# Designing a minibinder for a Streptomyces thioesterase

The target is a thioesterase II family protein from Streptomyces.

Target sequence: MTRYLRRGGPRHDGRLRMFCFPYAGGGASAYAGWQRWLGTGIEVLPVQLPGREGRMTEPRFTDLPALVADLDRELGEELDHPHVLFGHSMGALIAFALAQHRRARGERLPLALLLGAHHGRGHV

Starting binder sequence: MKYVVIKLNEDYALVIDLEKEKAFIVPVEEAEKYLDDPDEVASVLKIKGSKFVVIDEDGNGEEVYN

This is the structural model for those sequences.
Amino acid sequence: MTRYLRRGGPRHDGRLRMFCFPYAGGGASAYAGWQRWLGTGIEVLPVQLPGREGRMTEPRFTDLPALVADLDRELGEELDHPHVLFGHSMGALIAFALAQHRRARGERLPLALLLGAHHGRGHV
Amino acid sequence: MKYVVIKLNEDYALVIDLEKEKAFIVPVEEAEKYLDDPDEVASVLKIKGSKFVVIDEDGNGEEVYN
């Protein structure tokens, strides 16, 4: 199971998955409580990045394309399910770049991107 | 359940048709017709400076700003 998701990944045959990417100063815990807020029709999947919280001992990626390629490799199976991507600031850049990476490879795309206050041409 | 409804801001909601696997934006006052129970309203996301992109089957995005 991938280290990008808590507890080894999705727990429900839920109909829709929402992958939530943290902002630079935060981690997956920033999305605590979102599952309750968004209800049972969507499974909220906060993403755990290297160098944060439970992955603090792993080096951070210094290169957005490298992080995105690793996300696609490790989350691809879970992303081959109806989904949306959410991100704020740095997380918005990651979500957008992941969608573009998958588009270029002909892989399943999110149904929507929910992007807050992103930096345009940002760095991870 | 046929739809997932997420209130994006005071003006717009995202509606996801689970059977057709499609997403679209509607005015908040129209979102009620997509709810199985009108008392079950998705929480408002706290996004400042939001940009919402709906992606169609061909991978084309339509941007909606707050």

Every structure and outcome here is a computed prediction, with no affinity measurements behind it.

## A salt bridge and the surface around the target's Trp34 and Trp37

The binder's Glu21 forms a salt bridge with the target's Arg108 and rests against Pro82. Would you keep the E21Y design or drop it? Drop it; predicted binding suffers, and the starting binder remains the baseline, our best design so far. The complex cannot be modelled reliably, so the new contacts are unknown. Losing the negative charge opposite the arginine is a plausible cause.

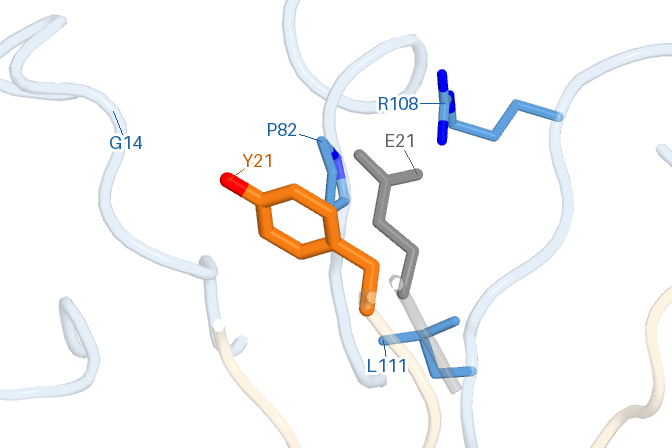
E21Y near the target's Pro82, Arg108 and Leu111, with the old side chain gray, the new one orange and target residues blue. Each close-up shows one of several predicted models, with close polar atoms joined by dashes; the text counts only contacts that most of the models share.

On the binder's first strand, Ile6 lies against the target's Leu38. If I6Y were the only difference from the baseline, would binding remain the same? No, it is predicted to decrease. Again no trustworthy arrangement emerges. A large ring with a polar tip may fit poorly in this greasy spot.

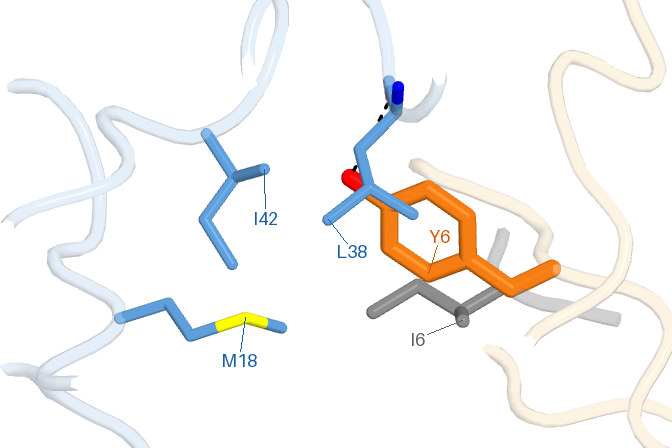
I6Y with the target's Met18, Leu38 and Ile42.

Leu45, in a binder loop, touches the target's Trp34 and Phe86. Does L45P make this binder stickier? Yes, stickier in the model, and it becomes the baseline. Pro45 sits against both Trp34 and Trp37, while the binder's Gly49 gains a backbone hydrogen bond to the target's His119, although Val53 loses one to Leu113. Proline stiffens a loop and stacks well on aromatic rings, and either property could help here.

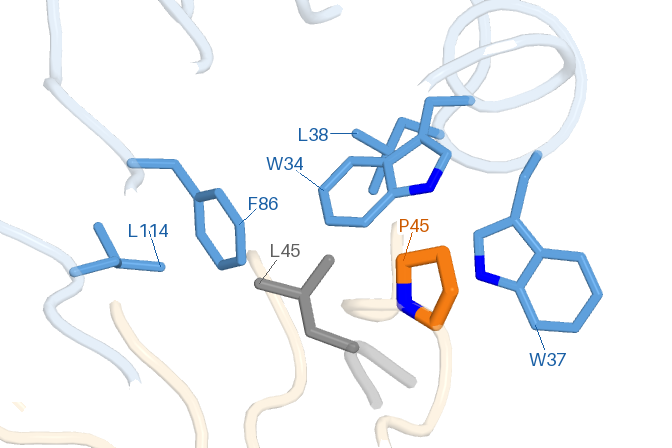
L45P with the target's Trp34, Trp37, Leu38 and Phe86.

Pro45 now meets those tryptophans, while the binder's Asp56 only grazes the target's Leu111 and Ala112. After P45N+D56E, does the binder attach better than before? No, it is expected to attach less well. Asn45 finds no lasting partner, Glu56 still only grazes Leu111, and backbone bonds to the target's Trp37 and His119 disappear. Losing the proline is the likelier cause, though the replacements are not separated.

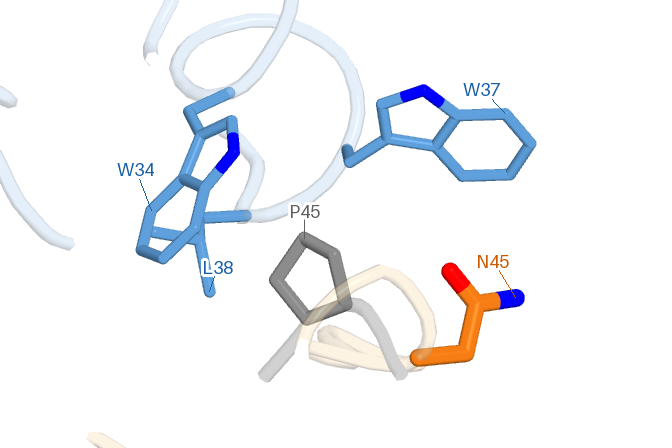
P45N with the target's Trp34, Trp37 and Leu38.

## Around the target's histidines

The binder's Lys48 makes only glancing contact with the target's His118. Is the interaction likely to be reinforced by K48I? No, it is likely left as is, and the baseline stays. The binder shifts, trading some contacts for others, and Ile48 has no consistent partner. A hydrophobic side chain presumably offers little when it has nothing to lie against.

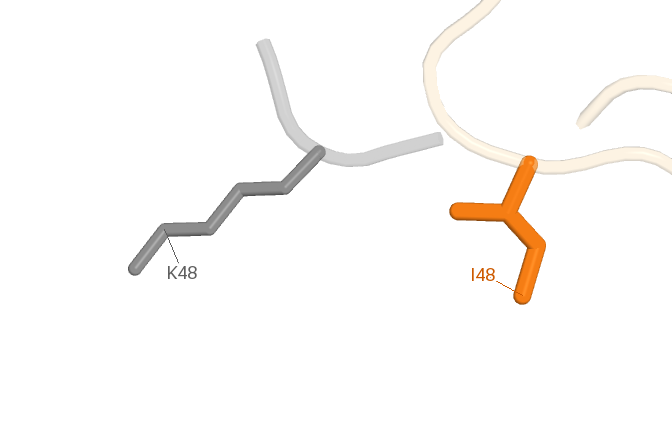
K48I, with the old binder laid onto the new pose and no target residue close enough to draw.

Near the binder's C-terminus, Tyr65 leans on the target's His119. Would you keep the Y65T design or drop it? Either way; computed binding hardly shifts, so we stay with tyrosine. Thr65 scarcely reaches the histidine, while the binder's Ile47 picks up the target's Phe86. The ring contact appears dispensable.

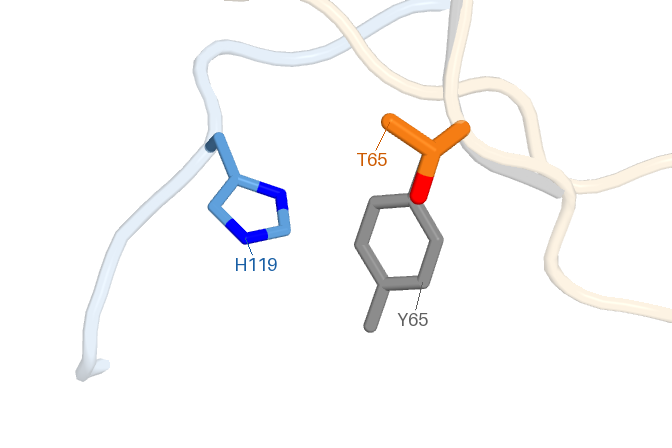
Y65T beside the target's His119.

In the baseline, Glu21 pairs with the target's Arg108 and touches Leu111, and Lys51 makes a backbone hydrogen bond with the target's Ala117. With E21Y+K51Y, would binding remain the same? No, the prediction is a decrease. Tyr21 rests on the target's Pro82 with no salt bridge, residue 51 bonds to Leu115 instead, and the binder's Gly49 lets go of His119. Since E21Y also hurts alone, it is the natural suspect.

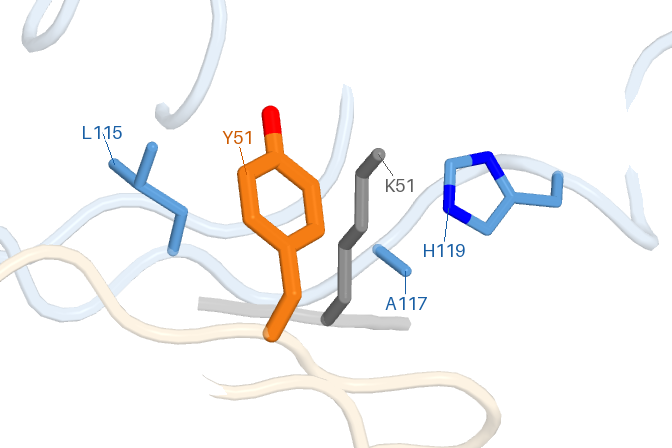
K51Y with the target's Leu115, Ala117 and His119, the old binder laid onto the new pose.

The binder's Ser43 has a backbone hydrogen bond to the target's Trp37, and Lys51 has its bond to Ala117. Does S43P+K51V make the binder stickier? No, it is modelled as about equally sticky, and neither replacement is kept. Pro43 lies against Trp37, Val51 bonds to Leu115, and the Gly49 link to the target's His119 is lost. Much the same rearrangement around position 51 occurs in the previous design, which suggests that it was not the main problem there.

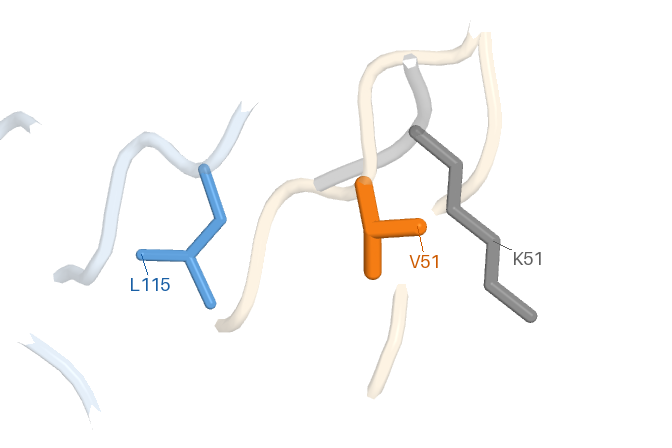
K51V beside the target's Leu115.

## The hydrophobic face and the target's Phe86

The binder's Ile6 and Leu18 contact the target's Ile42 and Leu16 respectively, while Val54 skims Ala112 and Leu113. After I6A+L18V+V54T, does the binder attach better? No, it attaches less well in the prediction. The pose moves, Ala6 has no stable contact, and Val18 and Thr54 only brush the target. Trimming hydrophobic side chains probably leaves this face underfilled, but no single replacement can be blamed.

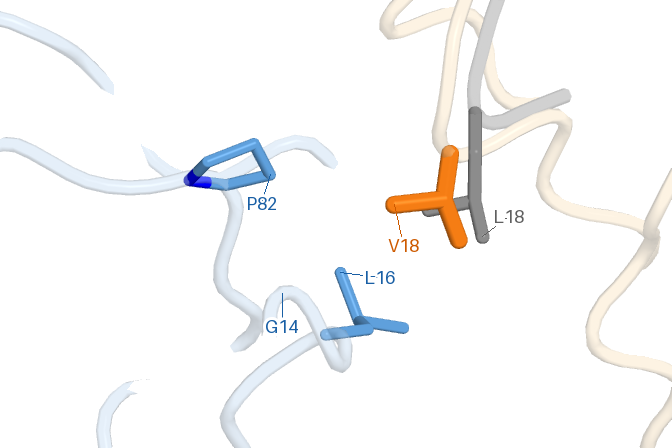
L18V with the target's Gly14, Leu16 and Pro82.

Ile6 touches the target's Ile42, and the binder's Phe52 sits against Phe86 and Gly116. Is the interaction likely to be reinforced by I6V+F52Y? No, it is likely undermined. Val6 hardly reaches Ile42, while Tyr52 keeps the same partners as phenylalanine. The cost could come from the shorter side chain at 6, a hydroxyl in nonpolar surroundings at 52, or both.

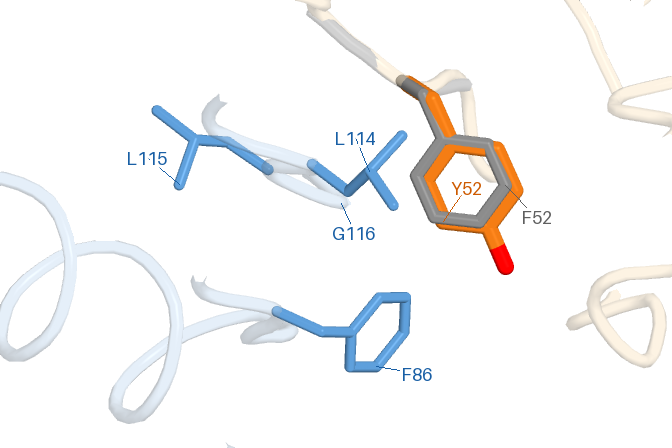
F52Y with the target's Phe86, Leu114, Leu115 and Gly116.

The binder's Ile47 rests on the target's His88. Would you keep the I47Y design or drop it? Either way; predicted binding is about the same, and the baseline is unchanged. Tyr47 reaches Trp34 and Phe86 as well as His88. The contacts don't explain why this brings no gain, a reminder that touching more is not always worth more.

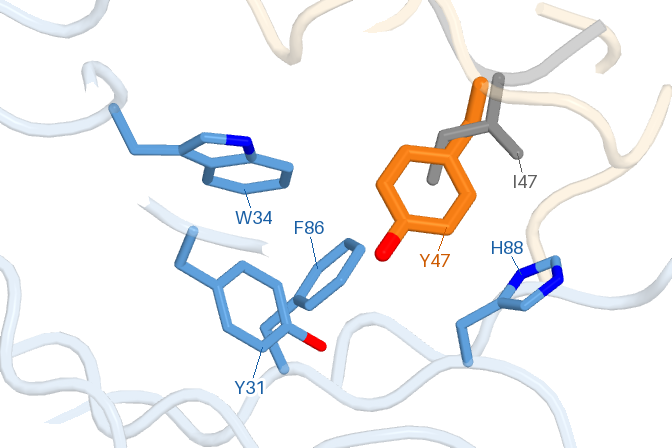
I47Y with the target's Tyr31, Trp34, Phe86 and His88.

The binder's Ala42 contacts the target's Leu38, and Phe52 contacts Phe86 and Gly116. With A42G+F52L, would binding remain the same? No, it is predicted to increase, and both replacements enter the baseline. Each new residue touches the target only lightly. However, the binder's Ser43 now bonds backbone to backbone with Trp37, Val44 meets Trp34, and Ile6 moves from the target's Ile42 to Leu38. Smaller side chains may let their neighbors settle more snugly, though the credit belongs to the pair.

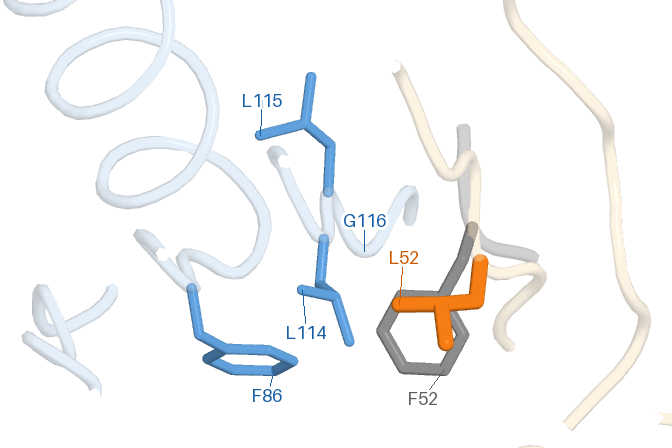
F52L with the target's Phe86, Leu114, Leu115 and Gly116.

The binder's Leu14 and Leu18 lie against the target's Leu114 and Leu16. Its Ile55 contacts Phe96 and Leu113 and shares a backbone bond with the latter. Does L14Y+L18F+I55V make the binder stickier? No, far less sticky by prediction. No dependable model of the complex results. The added rings may crowd the interface while valine leaves a gap, but these effects cannot be told apart.

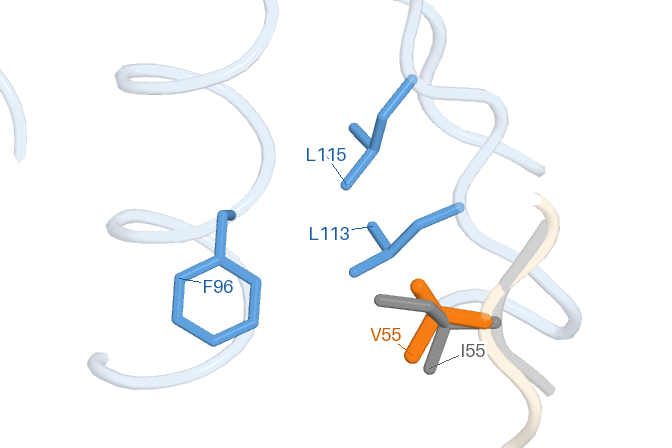
I55V with the target's Phe96, Leu113 and Leu115.

## Along the target's Trp37 helix and the loop beyond it

The binder's Pro45 still nestles against the target's Trp34 and Trp37. After P45L, which restores the starting residue, does the binder attach better? No, it is expected to attach far less well. Leu45 merely brushes Leu38, and the neighboring Ser43 and Val44 lose their holds on the tryptophans. This single replacement suggests that proline organizes the whole stretch, in addition to making its own contacts.

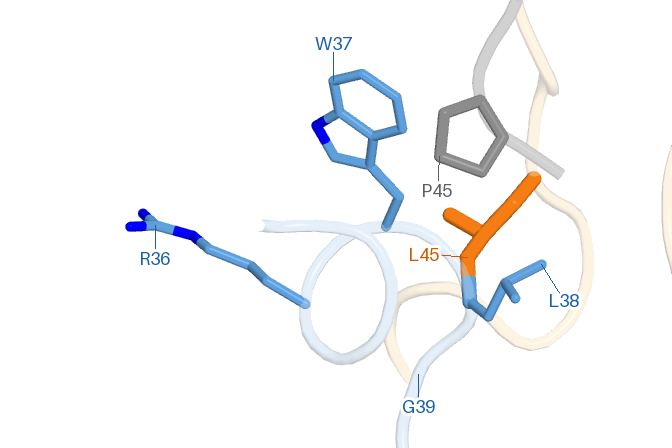
P45L with the target's Arg36, Trp37, Leu38 and Gly39, the old binder laid onto the new pose.

The binder's Ser43 is joined to the target's Trp37 backbone to backbone. Is the interaction likely to be reinforced by S43N? No, it is likely left as is, so serine stays. Asn43 preserves the bond and also leans on the tryptophan. Together with the earlier Pro43 design, this suggests that the side chain here matters little.

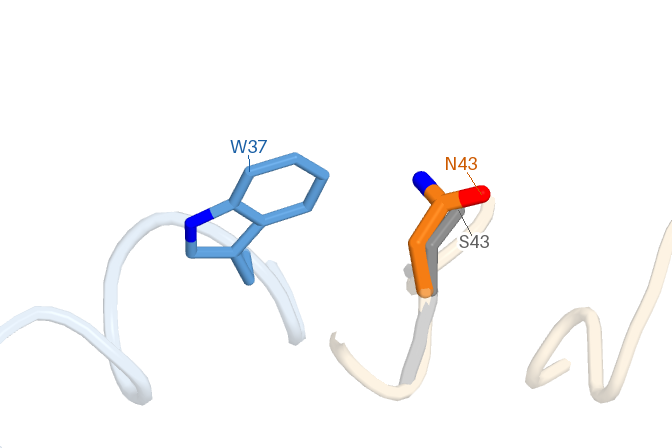
S43N beside the target's Trp37.

The binder's Glu40 grazes the target's Thr40, Ile47 contacts Phe86 and His88, and Glu57 has a backbone hydrogen bond to Arg103. Would you keep the E40G+I47K+E57A design or drop it? Keep it; computed binding improves, making this the baseline. Gly40 grazes the target's Gly41, Lys47 retains His88, and Ala57 keeps Arg103 while adding a backbone bond to Leu111. The binder's Asp39 now bonds to the target's Thr40 and Gly41, and Leu52 settles on Phe86. Glycine's flexibility and alanine's small size may let the backbones meet, though no replacement is tested alone.

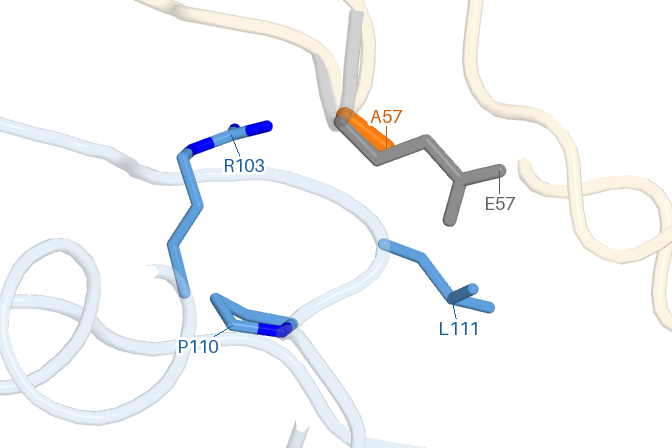
E57A with the target's Arg103, Pro110 and Leu111.

## The target's strand from Leu111 to Leu114

The binder's Leu14 sits on the target's Leu114, Asp39 bonds to Thr40 and Gly41, and Val54 skims Leu113. With L14Y+D39E+V54I, would binding remain the same? No, it is predicted to fall sharply. Tyr14 lies against Ala112 instead, Glu39 has no lasting contact, and Ile54 stays peripheral. Aspartate's shorter reach may suit the target loop better. L14Y is also suspect, since both designs containing it fare much worse.

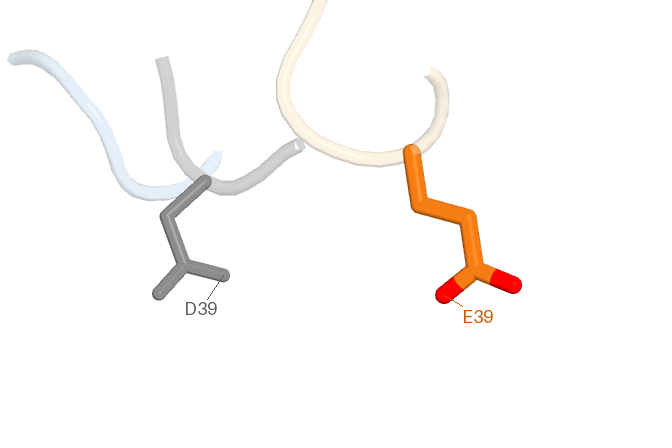
D39E, with the old binder laid onto the new pose and no target residue close enough to draw.

The binder's Ala23 and Asp56 each lightly touch the target's Leu111 and Ala112. Does A23G+D56E make the binder stickier? No, it is modelled as far less sticky. Both new residues only brush Leu111, and the binder's Asp39 loses its backbone bonds to Thr40 and Gly41. The small local changes don't explain so large a drop. Glycine may loosen the binder's strand, though D56E also appears in an earlier unfavorable design.

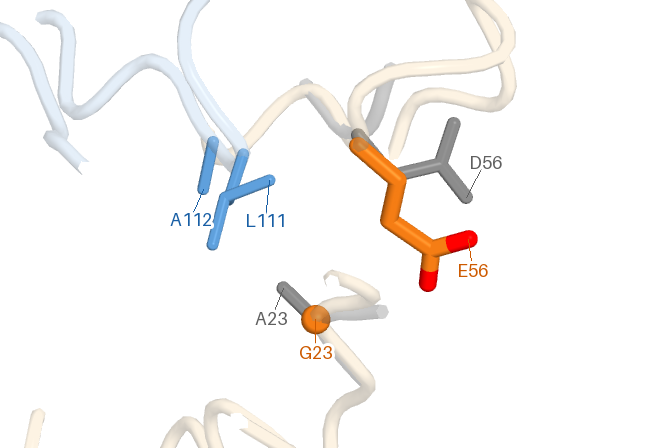
A23G+D56E with the target's Leu111 and Ala112.

## What this target wants from a binder

The best design overall carries E40G+A42G+L45P+I47K+F52L+E57A. It is predicted to bind far better than the starting binder, with a confidently modelled interface.

Final binder sequence: MKYVVIKLNEDYALVIDLEKEKAFIVPVEEAEKYLDDPDGVGSVPKKKGSKLVVIDADGNGEEVYN

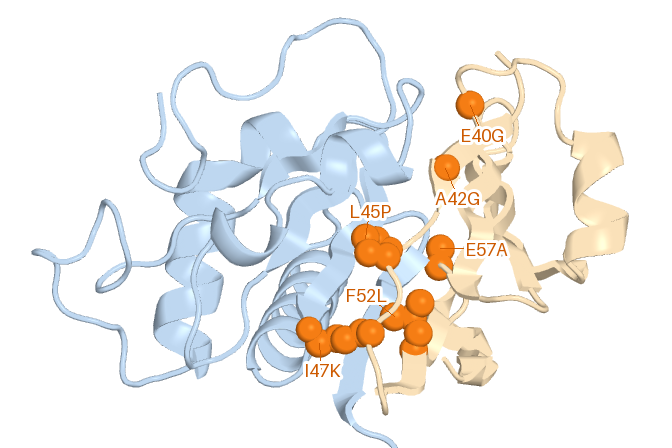
The final complex, with the target pale blue, the binder pale orange and side chains that differ from the start as orange spheres.

The predictions favor a binder that pairs its backbone with the target's. Binder positions 51, 53, 55 and 57 bond to the target's Ala117, Leu115, Leu113 and Leu111, while positions 39, 43 and 49 hold Gly41, Trp37 and His119.

Among binder side chains, the clearest preference is proline at 45, against the target's Trp34 and Trp37. Glutamate is favored at 21, opposite Arg108, and isoleucine at 6, on Leu38. Evidence from combined replacements also favors medium-sized aliphatic residues at 14, 18, 52 and 55, aspartate at 39, and small residues at 40, 42 and 57. Positions 43, 47, 48, 51 and 65 appear more tolerant.

The predictions argue against replacing the binder's Pro45, giving up its charge at 21, or putting tyrosine at 6. Tyrosine at 14, glutamate at 56, glycine at 23 and shorter side chains at 6 also look risky, although each is seen only alongside other replacements.